# Reading a nanobody interface on BamE

The binder covers a patch of strands and adjoining loops on outer membrane protein assembly factor BamE from Rhizomicrobium, where hydrophobic side chains lie beside charged ones. All structures and binding changes here are computational predictions, unconfirmed by measurement.

Target, possibly a single domain: MAVQPPAPLPTPAPARPKRIVKEETKEPERLASVDPKSLIGLQPNAVERLLGSPTNVTRSTPSLVWTYAGQGCSFKVVFYPDIKTESFHALKFSASNGEDNSCIRNILTVKSNGPS

Starting nanobody: QVQLQESGGGLVQAGGSLRLSCAASGSVSGIFFTGWYRQAPGKQRELLASIATDGSTYYADSVKDRFTISRDNAKNTVYLQINSLKPEDTAVYYCNSLALTASGRLERYWGQGTQVTVSS

Numbering is sequential along each chain, rather than by an antibody scheme. Every swap is in the binder and is made on the working design, the best so far.

## Candidate 1

Problem: Before F33K, S50K and R108N go on the order sheet, do they hurt predicted binding?

Solution: Yes, it suffers badly, and no reliable pose emerges. In the working design, F33 lies against target P81 through I83 and E86 through F88, while S50 and R108 both bond to target E86. Losing the ring and the R108 salt bridge together may be too much. The starting design stays.

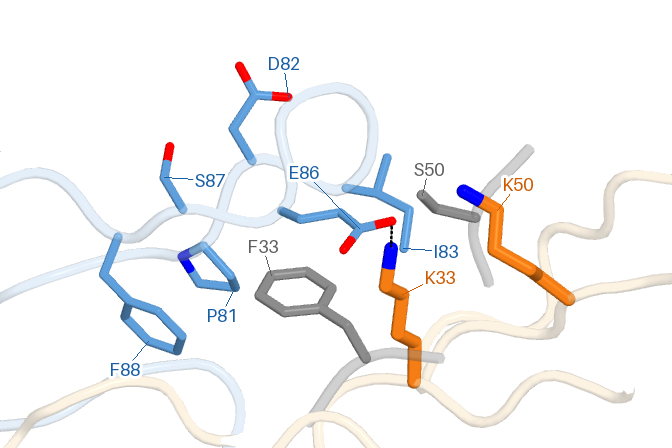
F33K and S50K near target I83, E86 and F88, with old side chains gray, new ones orange and target residues blue. Here and below, any dashes link polar atoms that lie close in one sampled model; the text counts only contacts that most of the models share.

## Candidate 2

Problem: Should we expect F32N to boost binding?

Solution: No, expect a decline, with the pose uncertain. F32, in CDR1, rests on target R59 and F88. Small, polar asparagine probably covers that surface poorly, so the swap is dropped.

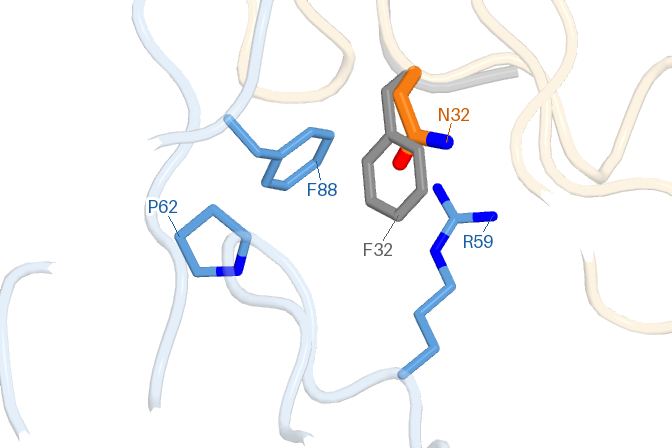
F32N, laid onto the earlier pose, near target R59, P62 and F88.

## Candidate 3

Problem: Is predicted binding impaired by G30I, S50V and S56G?

Solution: Not at all; it is enhanced. I30 packs against target R59, while the backbone hydrogen bonds from binder positions 29 to 31 disappear. V50 gives up serine's hydrogen bonds but still touches target I83 and E86, and binder position 56 remains peripheral. Binder L106 also gains target P44, while L100 leaves target L64. Added hydrophobic packing may outweigh the lost bonds. All three swaps are kept.

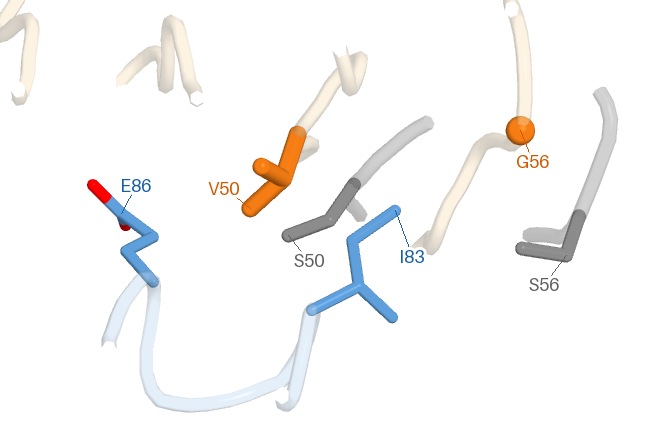
S50V and S56G near target I83 and E86.

## Candidate 4

Problem: Is the L98G, L100I, L106R variant a stronger predicted binder than the working design?

Solution: No, it is far weaker and has no dependable pose. These CDR3 leucines cover the target: L98 at S87 and F88, L100 at V57, and L106 at P44 and L64. Removing one side chain and placing a charge against hydrophobic residues are plausible costs. None is kept.

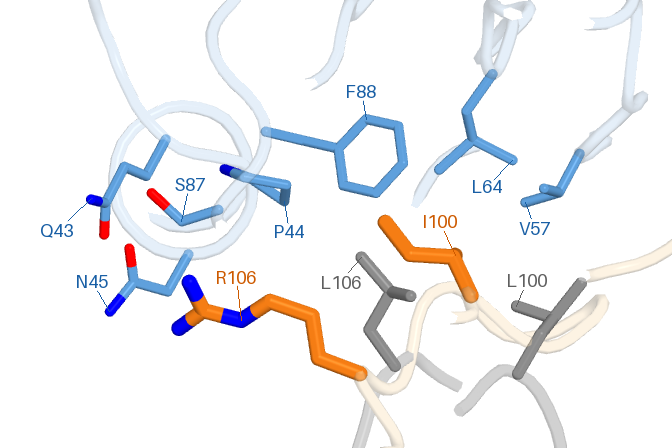
L106R and L100I near target P44, V57, L64 and F88.

## Candidate 5

Problem: Is the F33Y, Y58W variant predicted to improve on the working design?

Solution: No, it is a large step backward, with no settled pose. F33 is closely surrounded by target residues, and Y58, in CDR2, leans on target I83 and K84. Either the added hydroxyl or the larger ring could crowd the site. Both are discarded.

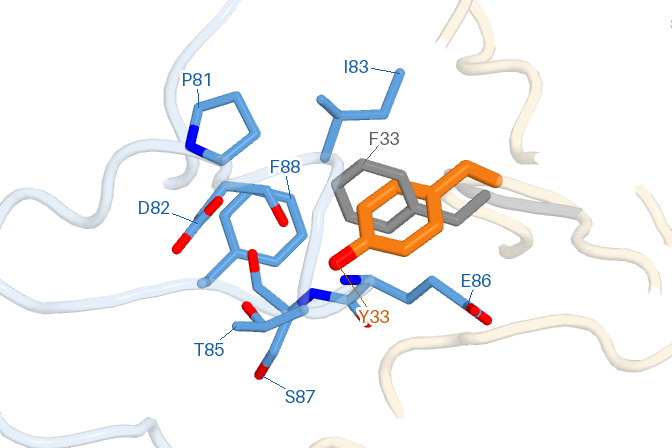
F33Y, laid onto the earlier pose, near target P81, I83, E86 and F88.

## Candidate 6

Problem: How does the A52P, N96D variant fare against the working design?

Solution: It fares much worse in prediction, and its placement is unclear. A52 only grazes target I83, and N96 only grazes target E86, so lost contacts explain little. Proline might distort CDR2, or aspartate might repel target E86. Neither is kept.

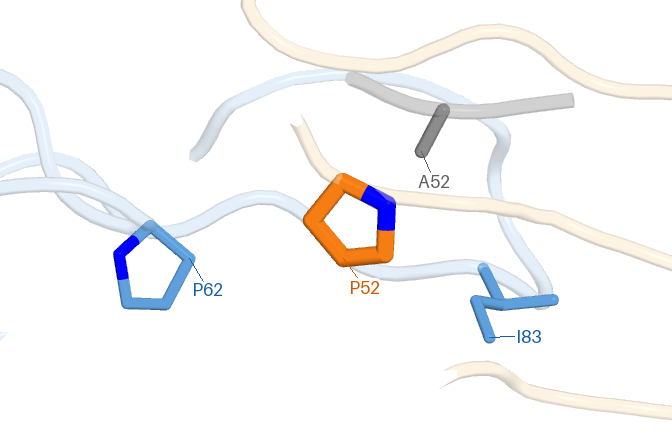
A52P near target P62 and I83.

## Candidate 7

Problem: Before we order F32L with V50S, does the pair hurt predicted binding?

Solution: Yes, severely, leaving no trustworthy pose. F32 now touches target R59, L64 and F88, and V50 touches target I83 and E86. Trimming both hydrophobic contacts may be the cost, although the starting design accommodates S50. The working design stands.

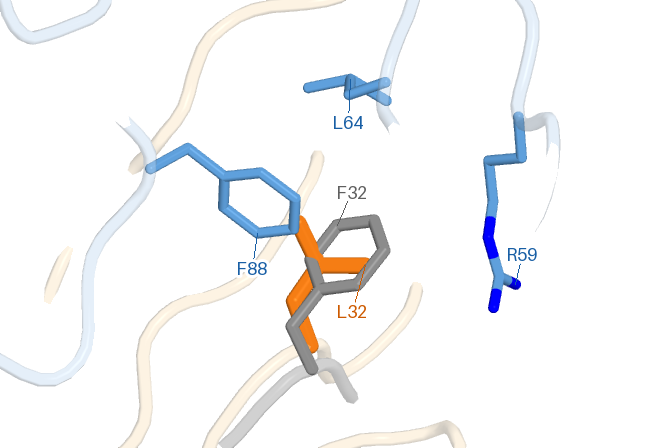
F32L near target R59, L64 and F88.

## Candidate 8

Problem: Should we expect a boost in binding from T53D?

Solution: Yes, a boost is likely. T53, in CDR2, hardly reaches target R59, whereas D53 forms a salt bridge with it. Binder I30 loses target R59 and F33 loses target D82, but the charge pairing apparently more than compensates. This lone swap earns the credit and is kept.

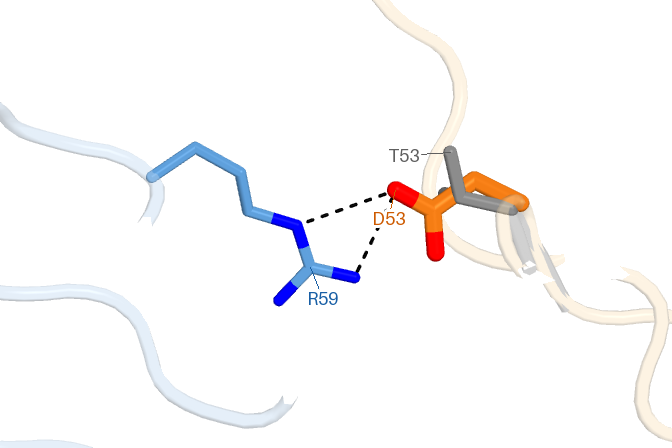
T53D beside target R59, with the old binder laid onto the new pose.

## Candidate 9

Problem: Do F32L and A102T impair predicted binding?

Solution: No, they enhance it. L32 retains target R59 and F88 but gives up target L64. Position 102, in CDR3, has no steady contact before or after, so the contacts do not explain the gain. Leucine is evidently acceptable here, with V50 and D53 present, unlike in candidate 7. Both swaps carry forward.

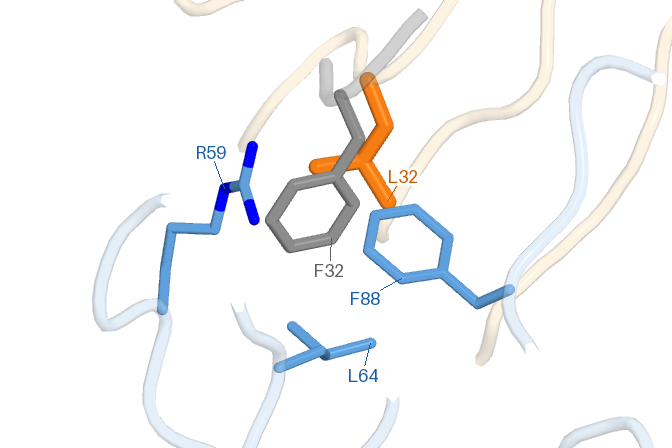
F32L near target R59, L64 and F88.

## Candidate 10

Problem: Is the D53P, L98P variant predicted to bind more strongly than the working design?

Solution: No, much more weakly, without a convincing pose. Proline cannot replace the salt bridge from D53 to target R59, and it may reproduce L98's packing on target F88 poorly. It also restricts the backbone in both CDRs. Both swaps are dropped.

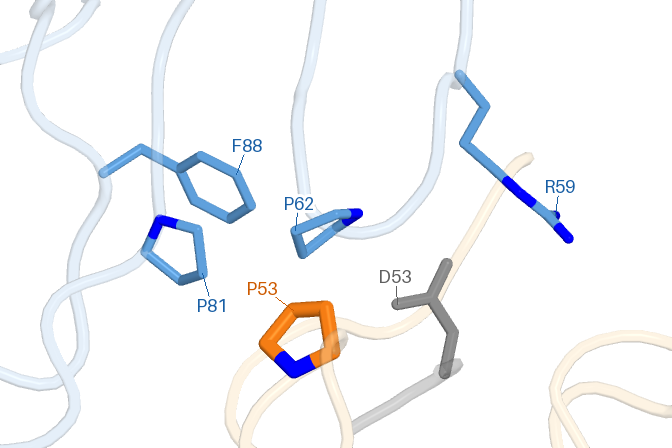
D53P near target R59, P62, P81 and F88.

## Candidate 11

Problem: Is the D53E, Y58F, R108K variant a predicted improvement?

Solution: No, it is a step backward. E53 keeps the salt bridge to target R59, and F58 still lies on target I83 and K84. However, K108 loses arginine's hydrogen bond to the target E86 backbone, and binder L32 leaves target R59. Those losses may outweigh L100's new contact with target L64. The set is discarded.

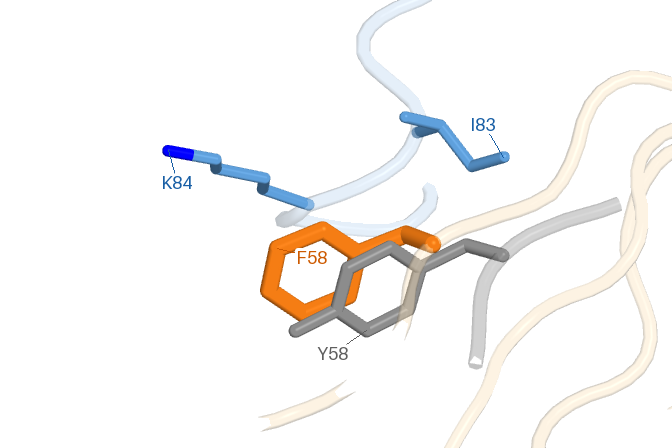
Y58F near target I83 and K84.

## Candidate 12

Problem: How does Y58L with G104P compare with the working design?

Solution: It is predicted to fare better. L58 covers target I83 and K84 as tyrosine does, so a ring seems unnecessary. In CDR3, P104 packs against target V57, which glycine scarcely touches, a plausible source of the gain. Binder F33 regains target D82, while Y37 loses its packing against target E86. Both swaps are adopted.

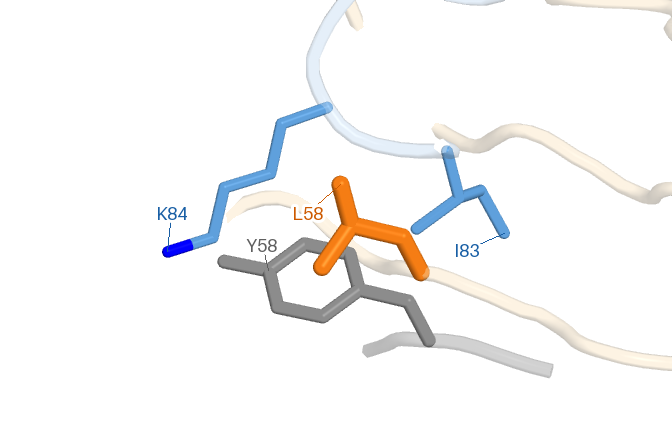
Y58L near target I83 and K84.

## Candidate 13

Problem: Before V50W and N96Y are ordered, do they hurt predicted binding?

Solution: Yes, it suffers greatly, and the pose is unresolved. V50 sits against target I83 and E86, and N96 just brushes target E86. Two large rings probably overfill this space. Neither is kept.

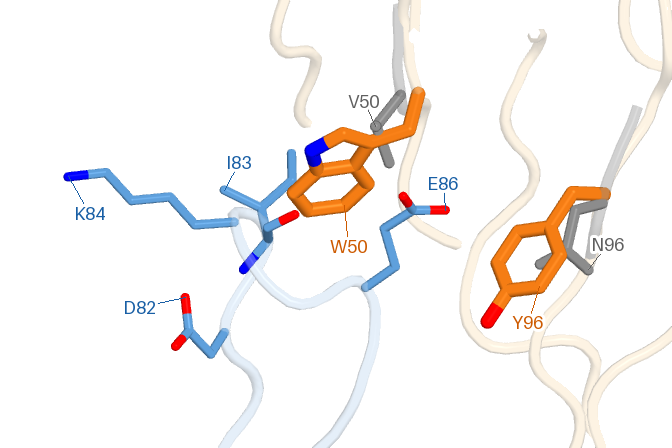
V50W and N96Y, laid onto the earlier pose, near target D82, I83, K84 and E86.

## Candidate 14

Problem: Should we expect P104L, L106M and R108K to boost binding?

Solution: Yes, expect a gain. L104 extends from target V57 to N56, and M106 keeps leucine's contacts with target P44, L64 and W66. K108 hydrogen-bonds to the backbone of target T85 and E86, where arginine bonds only to the latter, and also packs against E86. Binder F33 loses target D82. Broader CDR3 contact may explain the gain, but lysine makes no such bonds in candidate 11, so context seems to matter. All three are kept.

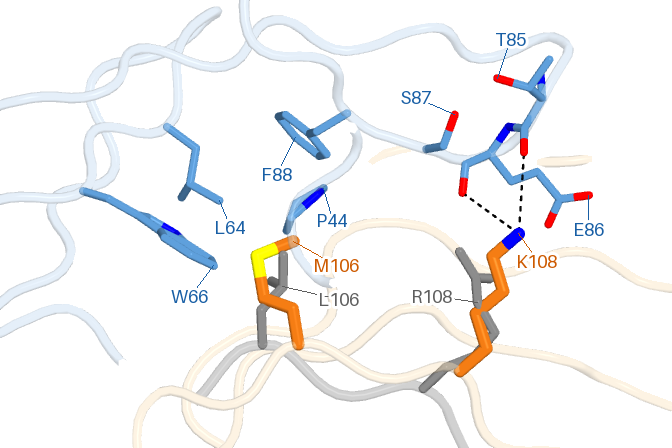
L106M and R108K near target P44, L64, W66, T85 and E86.

## Candidate 15

Problem: Is predicted binding impaired by F33H and G35E?

Solution: Yes, heavily, and no credible pose remains. Histidine puts a more polar ring where F33 meets target P81, I83 and E86 through F88. G35 lies at the edge of target E86, where glutamate would add bulk and a like charge. Either could be responsible, and both are dropped.

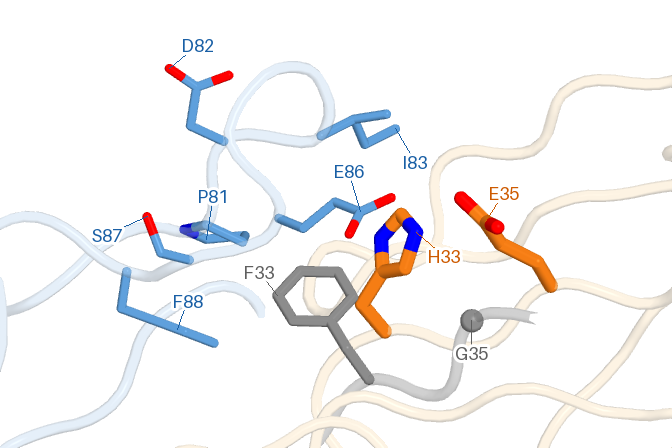
F33H and G35E near target P81, I83, E86 and F88.

## Candidate 16

Problem: Is the D53E, R105K variant a stronger predicted binder than the working design?

Solution: No, it is weaker. E53 still pairs with target R59. K105 preserves arginine's salt bridge to target E48 and adds a hydrogen bond to target S53. Binder L32 gains target L64 but leaves target R59, a loss also seen in candidate 11. The longer glutamate common to both may disturb that packing, though neither isolates it. The working design stays.

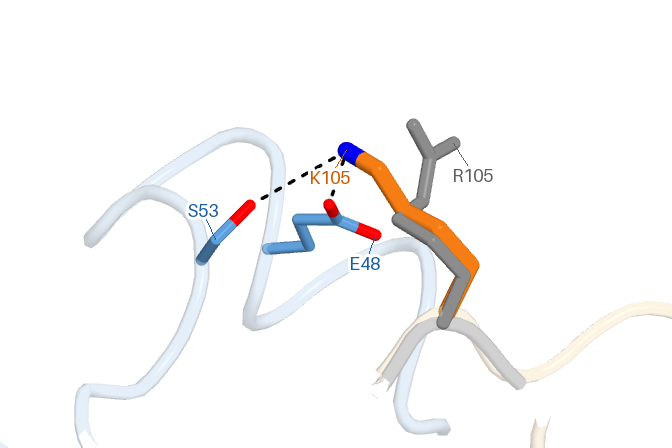
R105K near target E48 and S53, with the old binder laid onto the new pose.

## What this target favors

The best design is candidate 14, which has a confidently modelled interface and is predicted to bind far better than the start.

Final sequence: QVQLQESGGGLVQAGGSLRLSCAASGSVSIILFTGWYRQAPGKQRELLAVIADDGGTLYADSVKDRFTISRDNAKNTVYLQINSLKPEDTAVYYCNSLALTTSLRMEKYWGQGTQVTVSS

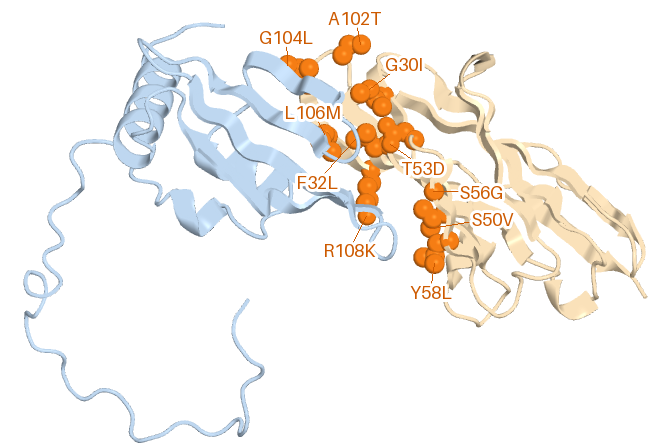
The whole final complex, with the target pale blue, the binder pale orange and side chains that differ from the start as orange spheres.

The predictions favor a largely hydrophobic binder face. F33 spans target P81, I83 and E86 through F88, while L32 and L98 also cover target F88. Compact V50 and L58 suit target I83. In CDR3, L100 and L104 cover target V57, and M106 meets target P44, L64 and W66.

Around that packing, they favor matched polar partners: aspartate at binder position 53 for target R59, a positive charge at 105 for target E48, and hydrogen bonds from Y37 and K108 around target E86.

They disfavor asparagine at binder position 32. With less certainty, because the swaps come in groups, they also argue against replacing F33 or L98, lengthening D53, placing proline at 52 or 53, putting a charge at 106, and crowding target E86 with bulky or acidic side chains.